An arginine on one of the strands sat in the middle of the binding site, with a tyrosine and a methionine nearby and a loop running alongside. The target was a DUF306 domain-containing protein from Neoroseomonas, and the binder was a nanobody. All structures and outcomes here were computed, and none was measured in an assay.

Target: MPLSRRSAMLACLALTAAPAAFAQAPSNLSGHWRTDAIGAARLPATPHPDITFGAEGRAYGSSGCSRFMGGFTLDGAALRFDPIAGTRMACEPPAMEVEQRFLDALAAVRGWRLEGPALLLTDGTGATVLRLLRAEAG

Starting nanobody: QVQLVESGGGLVQSGDSLRLSCTASGRTSSIFLMGWYRQAPGKRRELVADIFREGKAKYADSVKGRFTISRDNTKDTVYLQMNSLKPEDTAVYYCNAADYRLNVQYWGKGTQVTVSS

Structure prediction before any mutation:
């Protein structure tokens, strides 16, 4: 003879929304960084592009001979830049080539990590597209 | 949609100081960078200094240590303090502003700085 069945109360799972990712960079990413390498290639003596991860999801700096600003979004180790606005300065090689390579690399960024004193910005495959060192204040 | 008005130029002697100012008016909310370029007769316009809205500045090597750029975001005004002026600083100084929303630049009409030896 079968035993009497008890009704199982279905527990309602409360869906708690994860906290929205802040537009502001965490302290170990924020601040001013100077480019040491683009991809595997060493930079010439000058120029060394720089980037500041600032407030309200805005990154800005020098891409070579031009100044730039772009929005960025950050979700943990995921990092992506919006289209970059710039001053579009004309300049001589190698600055113009460095500028093009730097801006192309920013467009490819999908993630970031720290490796010792270096900030590594990585593409969608995890390959490093920019290697940066923290720049000293002015 | 943005107008830039410079002031503060003039004729001075070598070693003197001048302070330039430039005020932006119009749709200024998306300006991310303001600064100064200069053009001497027969030369190309060159960057002197610029400053991001967030306060980070850059300078041409020829003016580092002598010139200081600053800005007052409540007045949409940028200043260039020019100390220890030299005859080679003689130029028309142009205010510039870069806008991220339209990805364009605006220019003032310029102010003459003349440094006599």
């Amino acid at each position: 003879m079968p035993l009497s069945r008890r009704s199982a109360m279905l527990a309602c799972l409360a869906l708690t929304a994860a906290p929205a990712a802040f537009a502001q960079a965490p302290s170990n990413l924020s601040g001013h960084w100077r480019t040491d390498a683009i991809g595997a290639a060493r930079l010439p003596a000058t120029p060394h592009p720089d980037i500041t991860f600032g407030a309200e999801g805005r990154a800005y700096g020098s891409s070579g001979c031009s100044r730039f600003m772009g929005g960025f979004t950050l979700d943990g180790a995921a990092l992506r830049f919006d289209p970059i606005a710039g001053t579009r300065m004309a300049c001589e090689p190698p600055a113009m080539e460095v500028e093009q390579r730097f801006l192309d690399a920013l467009a490819a960024v999908r993630g970031w990590r720290l490796e010792g004193p270096a900030l590594l910005l990585t593409d969608g495959t995890g390959a490093t597209v920019l290697r940066l060192l923290r720049a000293e204040a002015g | 949609q943005v107008q830039l008005v410079e002031s503060g130029g003039g004729l001075v002697q070598s070693g003197d100081s001048l302070r330039l100012s430039c005020t932006a008016s119009g749709r200024t909310s998306s300006i991310f960078l303001m600064g100064w370029y200069r053009q001497a007769p027969g030369k190309r316009r060159e960057l002197v200094a610029d400053i991001f809205r967030e306060g980070k500045a850059k300078y041409a090597d020829s003016v580092k240590g002598r010139f200081t750029i600053s800005r007052d975001n409540t007045k949409d005004t940028v200043y260039l303090q020019m100390n220890s002026l030299k005859p080679e600083d003689t130029a028309v100084y142009y205010c510039n502003a870069a806008d991220y929303r339209l990805n364009v630049q605006y220019w003032g009409k310029g102010t003459q700085v003349t440094v006599s030896s």

Residues are numbered sequentially along each chain, without an antibody numbering scheme. At the start, that arginine, target R67, formed a salt bridge with binder D50 and touched binder L33, F52 and K58. Each step mutated the incumbent, the best design so far, and was compared with it.

## Step 1: E54->L

E54->L, in CDR2, ranked worse. The glutamate had rested against target Y60, and with leucine the complex could not be modelled reliably. A purely hydrophobic side chain may not suit this spot.

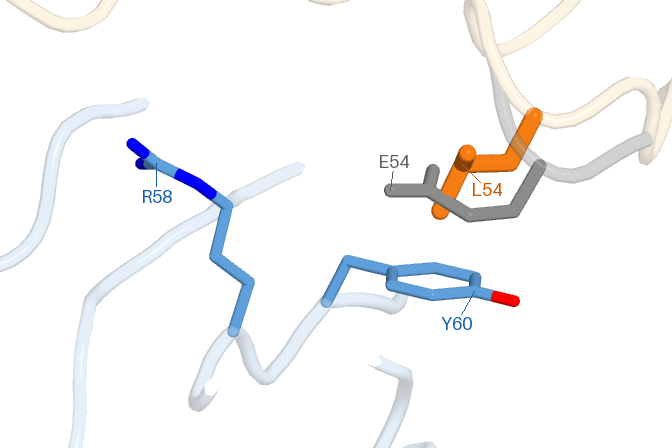
E54->L near target R58 and Y60, with the old side chain gray, the new one orange and target residues blue. Dashes in these pictures mark polar contacts in a single prediction; the description keeps to bonds found in a majority of the models.

## Step 2: K56->N

K56->N, also in CDR2, strengthened predicted binding and became the incumbent. Lysine had touched and hydrogen-bonded to target H32, whereas asparagine hydrogen-bonded to target R67, including through its backbone. Binder Y100 also gained a hydrogen bond to target R58, and binder F32 reached target A85, so the benefit may have been spread across the interface.

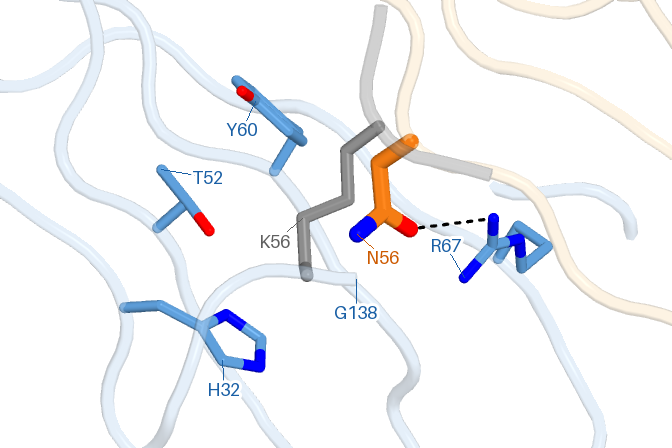
K56->N among target H32, T52, Y60 and R67.

## Step 3: N56->T

The calculation disfavored N56->T. Threonine gave up the bonds to target R67 and only grazed target Y60, perhaps because its short, branched side chain lacked the reach. Binder Y100 and N103 lost hydrogen bonds to target R58 and R88, respectively, and binder K58 sat close to the like charge of R67.

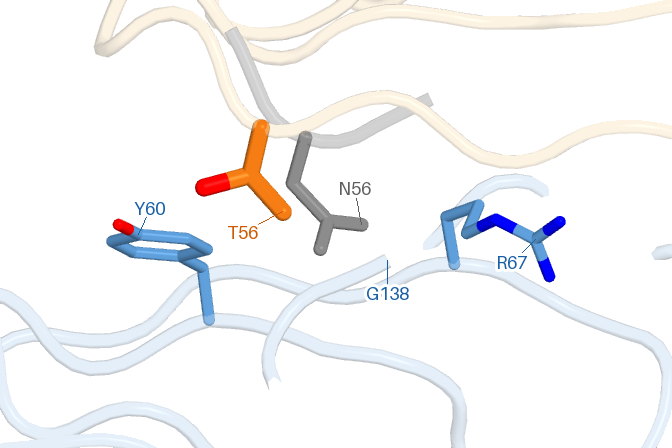
N56->T beside target Y60 and R67.

## Step 4: K58->Y

K58->Y, in CDR2, left the ranking about level, and the incumbent stayed. Tyrosine kept the contact with target R67, added target S62 and hydrogen-bonded to the target's D50. Binder N103 lost its bonds to target R88, which may have offset those gains.

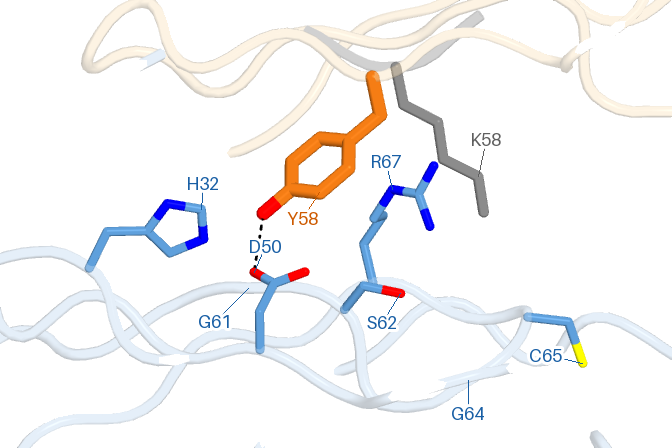
K58->Y near target D50, S62 and R67.

## Step 5: E54->K

With E54->K, predicted binding was far weaker. No dependable pose replaced the one in which glutamate met target Y60. Both substitutions tried here removed the carboxylate, suggesting that it mattered, and a positive charge probably suited this arginine-bearing surface especially poorly.

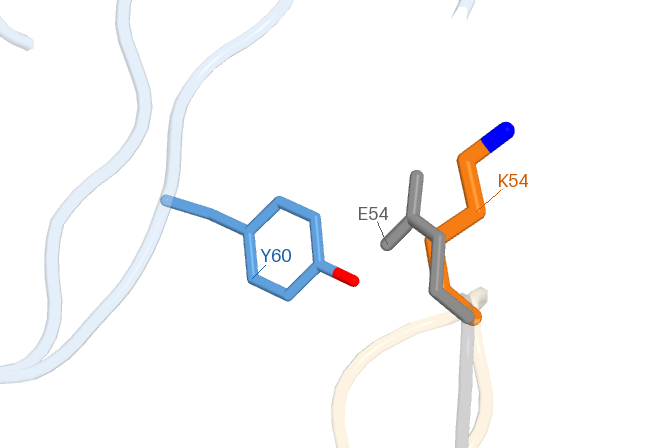
E54->K next to target Y60.

## Step 6: F52->V

The modelled interface deteriorated with F52->V, in CDR2. The ring had covered target Y60, G61 and R67, but valine reached only Y60. The pose shifted, and binder F32 and E54 lost contacts. A broad ring probably filled the space over the glycine as a small side chain could not.

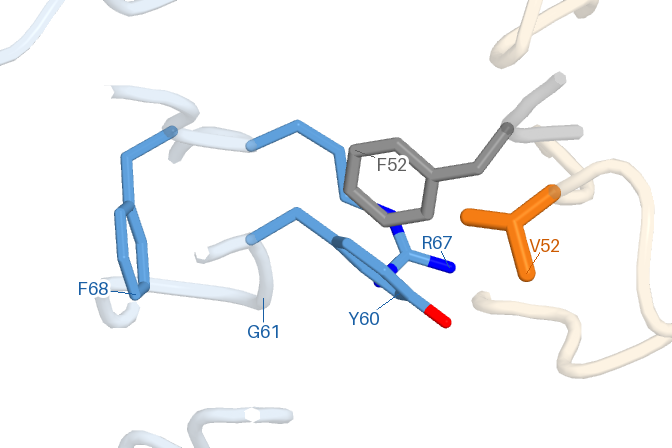
F52->V over target Y60, G61 and R67.

## Step 7: L33->F

L33->F, in CDR1, ranked far worse. Leucine had lain against target R67, and the variant had no trustworthy placement. The larger, rigid ring may have crowded the center of the interface.

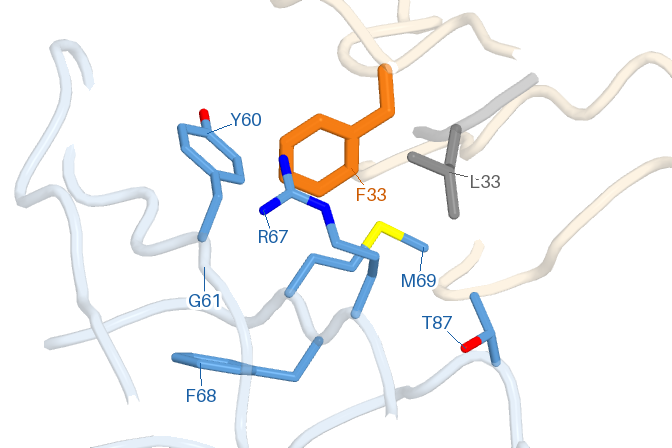
L33->F near target R67, F68, M69 and T87.

## Step 8: Y100->F

Y100->F, in CDR3, was predicted to stabilize the complex and was carried forward. Tyrosine had touched target M69 and R58, hydrogen-bonding to the latter. Phenylalanine instead settled against target R67, F68 and M69 and the loop residues A85, G86 and T87, while binder F32 and N103 gave up contacts there. Losing the hydroxyl apparently let the ring bury itself between strand and loop.

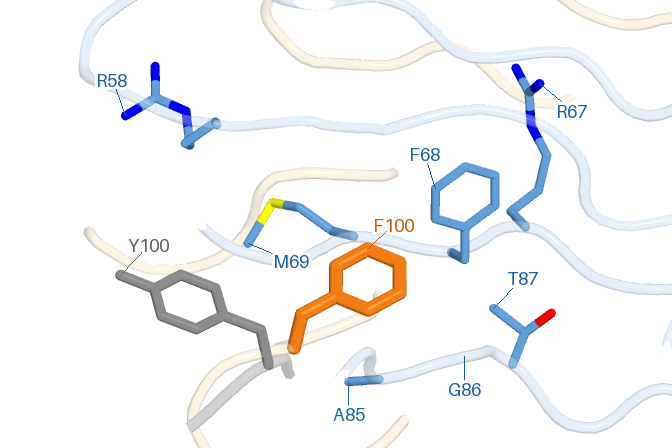
Y100->F with target R58, R67 to M69 and A85 to T87.

## Step 9: F100->L

F100->L weakened predicted binding. Of the ring's partners, leucine retained only target T87. Binder Y37 also left target M89, and binder Q105 lost its bond to the T87 backbone. Hydrophobicity alone seemed insufficient without the ring's flat area.

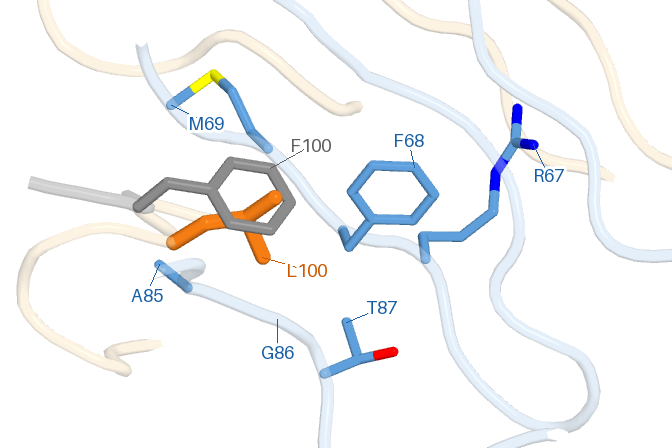
F100->L between target R67 to M69 and A85 to T87.

## Step 10: D50->S, A98->N and F100->I

Together, D50->S in CDR2 and A98->N and F100->I in CDR3 were strongly disfavored. The pose became uncertain. The mutations removed the salt bridge to target R67, enlarged an alanine that had just brushed target T87, and took away the ring at binder position 100. Their separate effects could not be told apart.

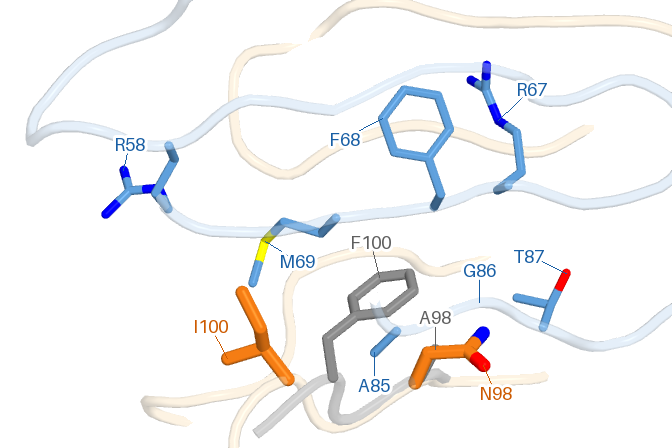
F100->I and A98->N laid onto the earlier design's pose, near target R67 to M69 and A85 to T87.

## Step 11: F52->K

F52->K was predicted to destabilize the complex greatly. The ring's contacts with target Y60, G61 and R67 gave way to an unreliable model. Like valine, lysine lacked an aromatic face, and its charge may also have repelled R67.

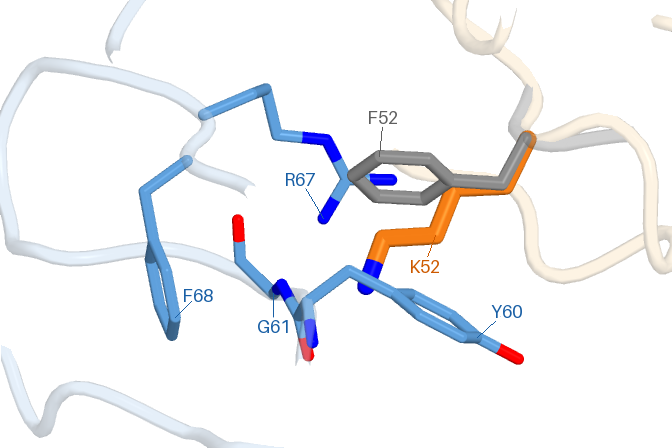
F52->K laid onto the earlier design's pose, near target Y60, G61 and R67.

## Step 12: L33->M

L33->M ranked worse. Methionine touched target R67 just as leucine had, so the contacts did not explain the drop.

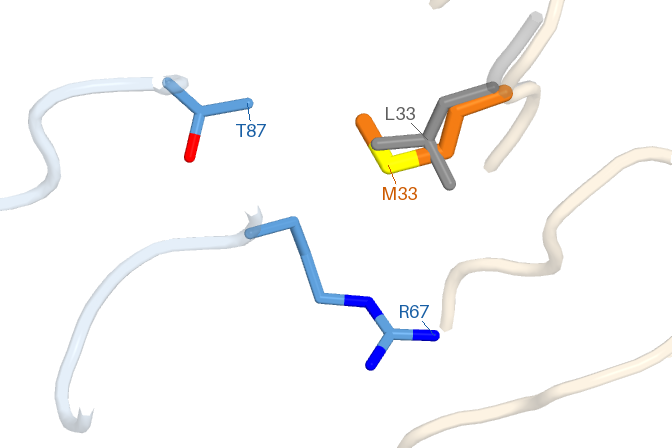
L33->M beside target R67 and T87.

## Step 13: D50->E

Predicted binding fell sharply with binder D50->E. Aspartate had formed the salt bridge to target R67, and glutamate yielded no credible pose despite carrying the same charge. The pairing probably had no room for an extra methylene.

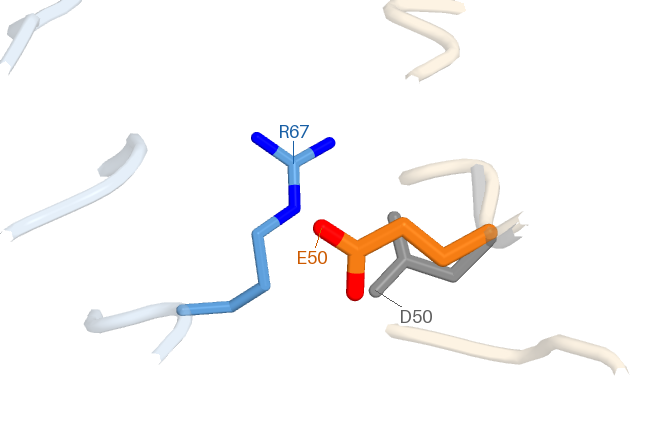
Binder D50->E laid onto the earlier design's pose, facing target R67.

## Step 14: K58->Y

K58->Y, now in a design carrying F100, improved the modelled interface and was kept. Where lysine had touched only target R67, tyrosine lay across target D50, G61, S62 and R67 and hydrogen-bonded to that aspartate. Binder L47 gained contact with target M89, while binder N56 lost its backbone bond to R67. Since step 4 had been neutral, the gain appeared to depend on the residue at position 100.

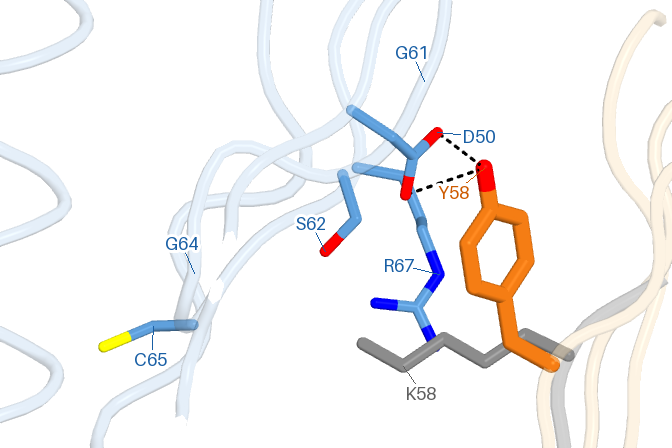
K58->Y across target D50, G61, S62 and R67.

## Step 15: Y58->N

Y58->N ranked far worse. Asparagine lost the hydrogen bond to target D50 and made only a glancing contact with target R67. It was probably too short to span the surface that tyrosine had covered.

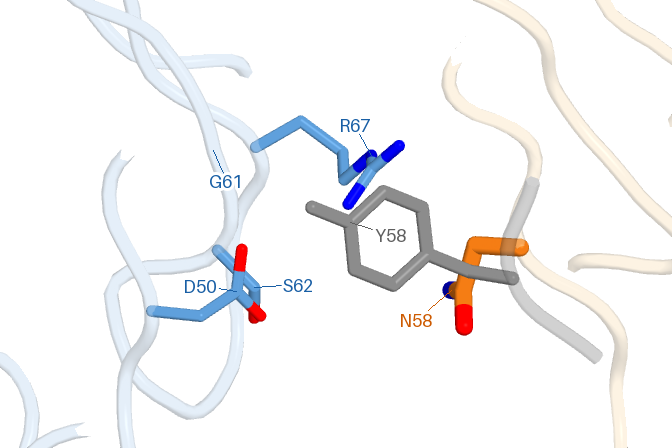
Y58->N near target D50, G61, S62 and R67.

## Step 16: S30->G, N56->R and R101->I

The calculation favored the combination of S30->G in CDR1, N56->R in CDR2 and R101->I in CDR3, which became the incumbent. Asparagine had by then been touching target Y60 and hydrogen-bonding to target T52. The longer arginine kept the T52 bond and also lay against and bonded to target H32. Binder F52 gained target M69, and binder Y58 bonded to the target S62 backbone.

Positions 30 and 101 had no lasting target contact before or after. They could still have influenced loop shape, so no single mutation could be credited.

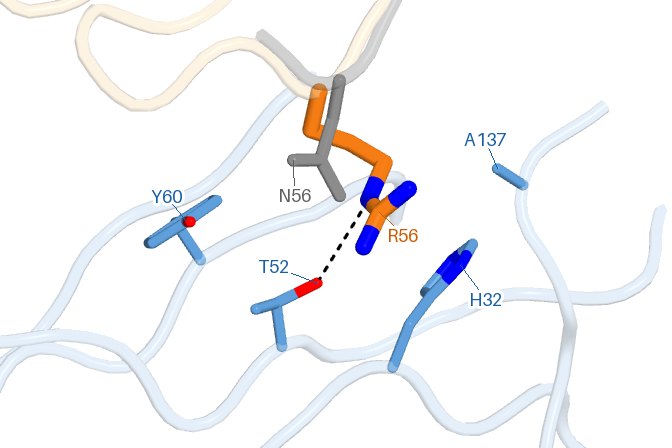
N56->R among target H32, T52 and Y60.

## Step 17: L33->F

L33->F, applied to this incumbent, made predicted binding much weaker. The ring kept leucine's contact with target R67 and added target T87. However, binder F100 lost R67, and binder E54 lost its contacts with target A55. As in step 7, the bulk seemed to disturb the surrounding fit.

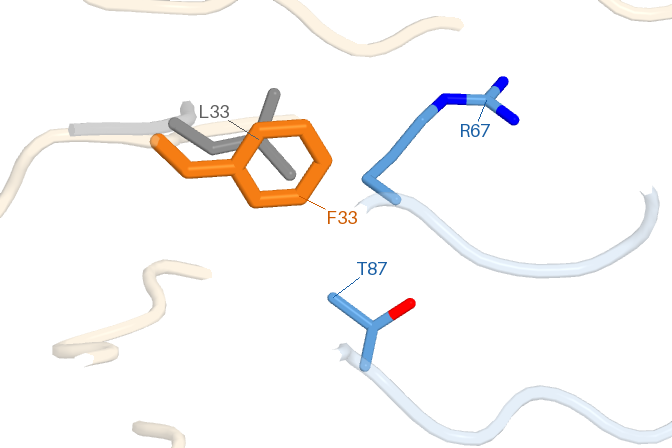
L33->F beside target R67 and T87.

## The final design

The best design came from step 16. It carried S30->G, K56->R, K58->Y, Y100->F and R101->I, ranked far better than the start, and had a confidently predicted interface.

Final nanobody: QVQLVESGGGLVQSGDSLRLSCTASGRTSGIFLMGWYRQAPGKRRELVADIFREGRAYYADSVKGRFTISRDNTKDTVYLQMNSLKPEDTAVYYCNAADFILNVQYWGKGTQVTVSS

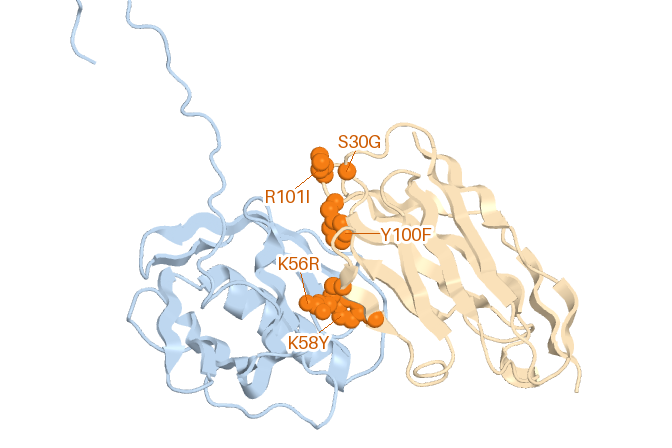
The whole final complex, with the target pale blue, the binder pale orange and side chains that differ from the start as orange spheres.

## What the target wanted

The predictions favored a binder that enclosed target R67, with a short acid, D50, for the salt bridge, leucine at 33, and aromatic rings at 52, 58 and 100. Binder F52 covered target Y60 and G61. Binder Y58 combined a broad face with a hydrogen bond to target D50, and was favored once F100 was present. Binder F100, a ring without a hydroxyl, bridged the strand and the loop from target A85 to T87.

Around this core, the predictions favored glutamate at binder 54, which in the final model hydrogen-bonded to target Y60 and the A55 backbone. At binder 56, asparagine outranked lysine and threonine, while arginine, reaching target H32 and T52, was supported only as part of a combination.

The calculation disfavored shrinking any of the three rings, putting lysine at 52 or 54 or leucine at 54, lengthening the acid at 50, and replacing L33 with methionine or phenylalanine. Close to target R67, exact size and shape appeared to matter as much as charge or hydrophobicity.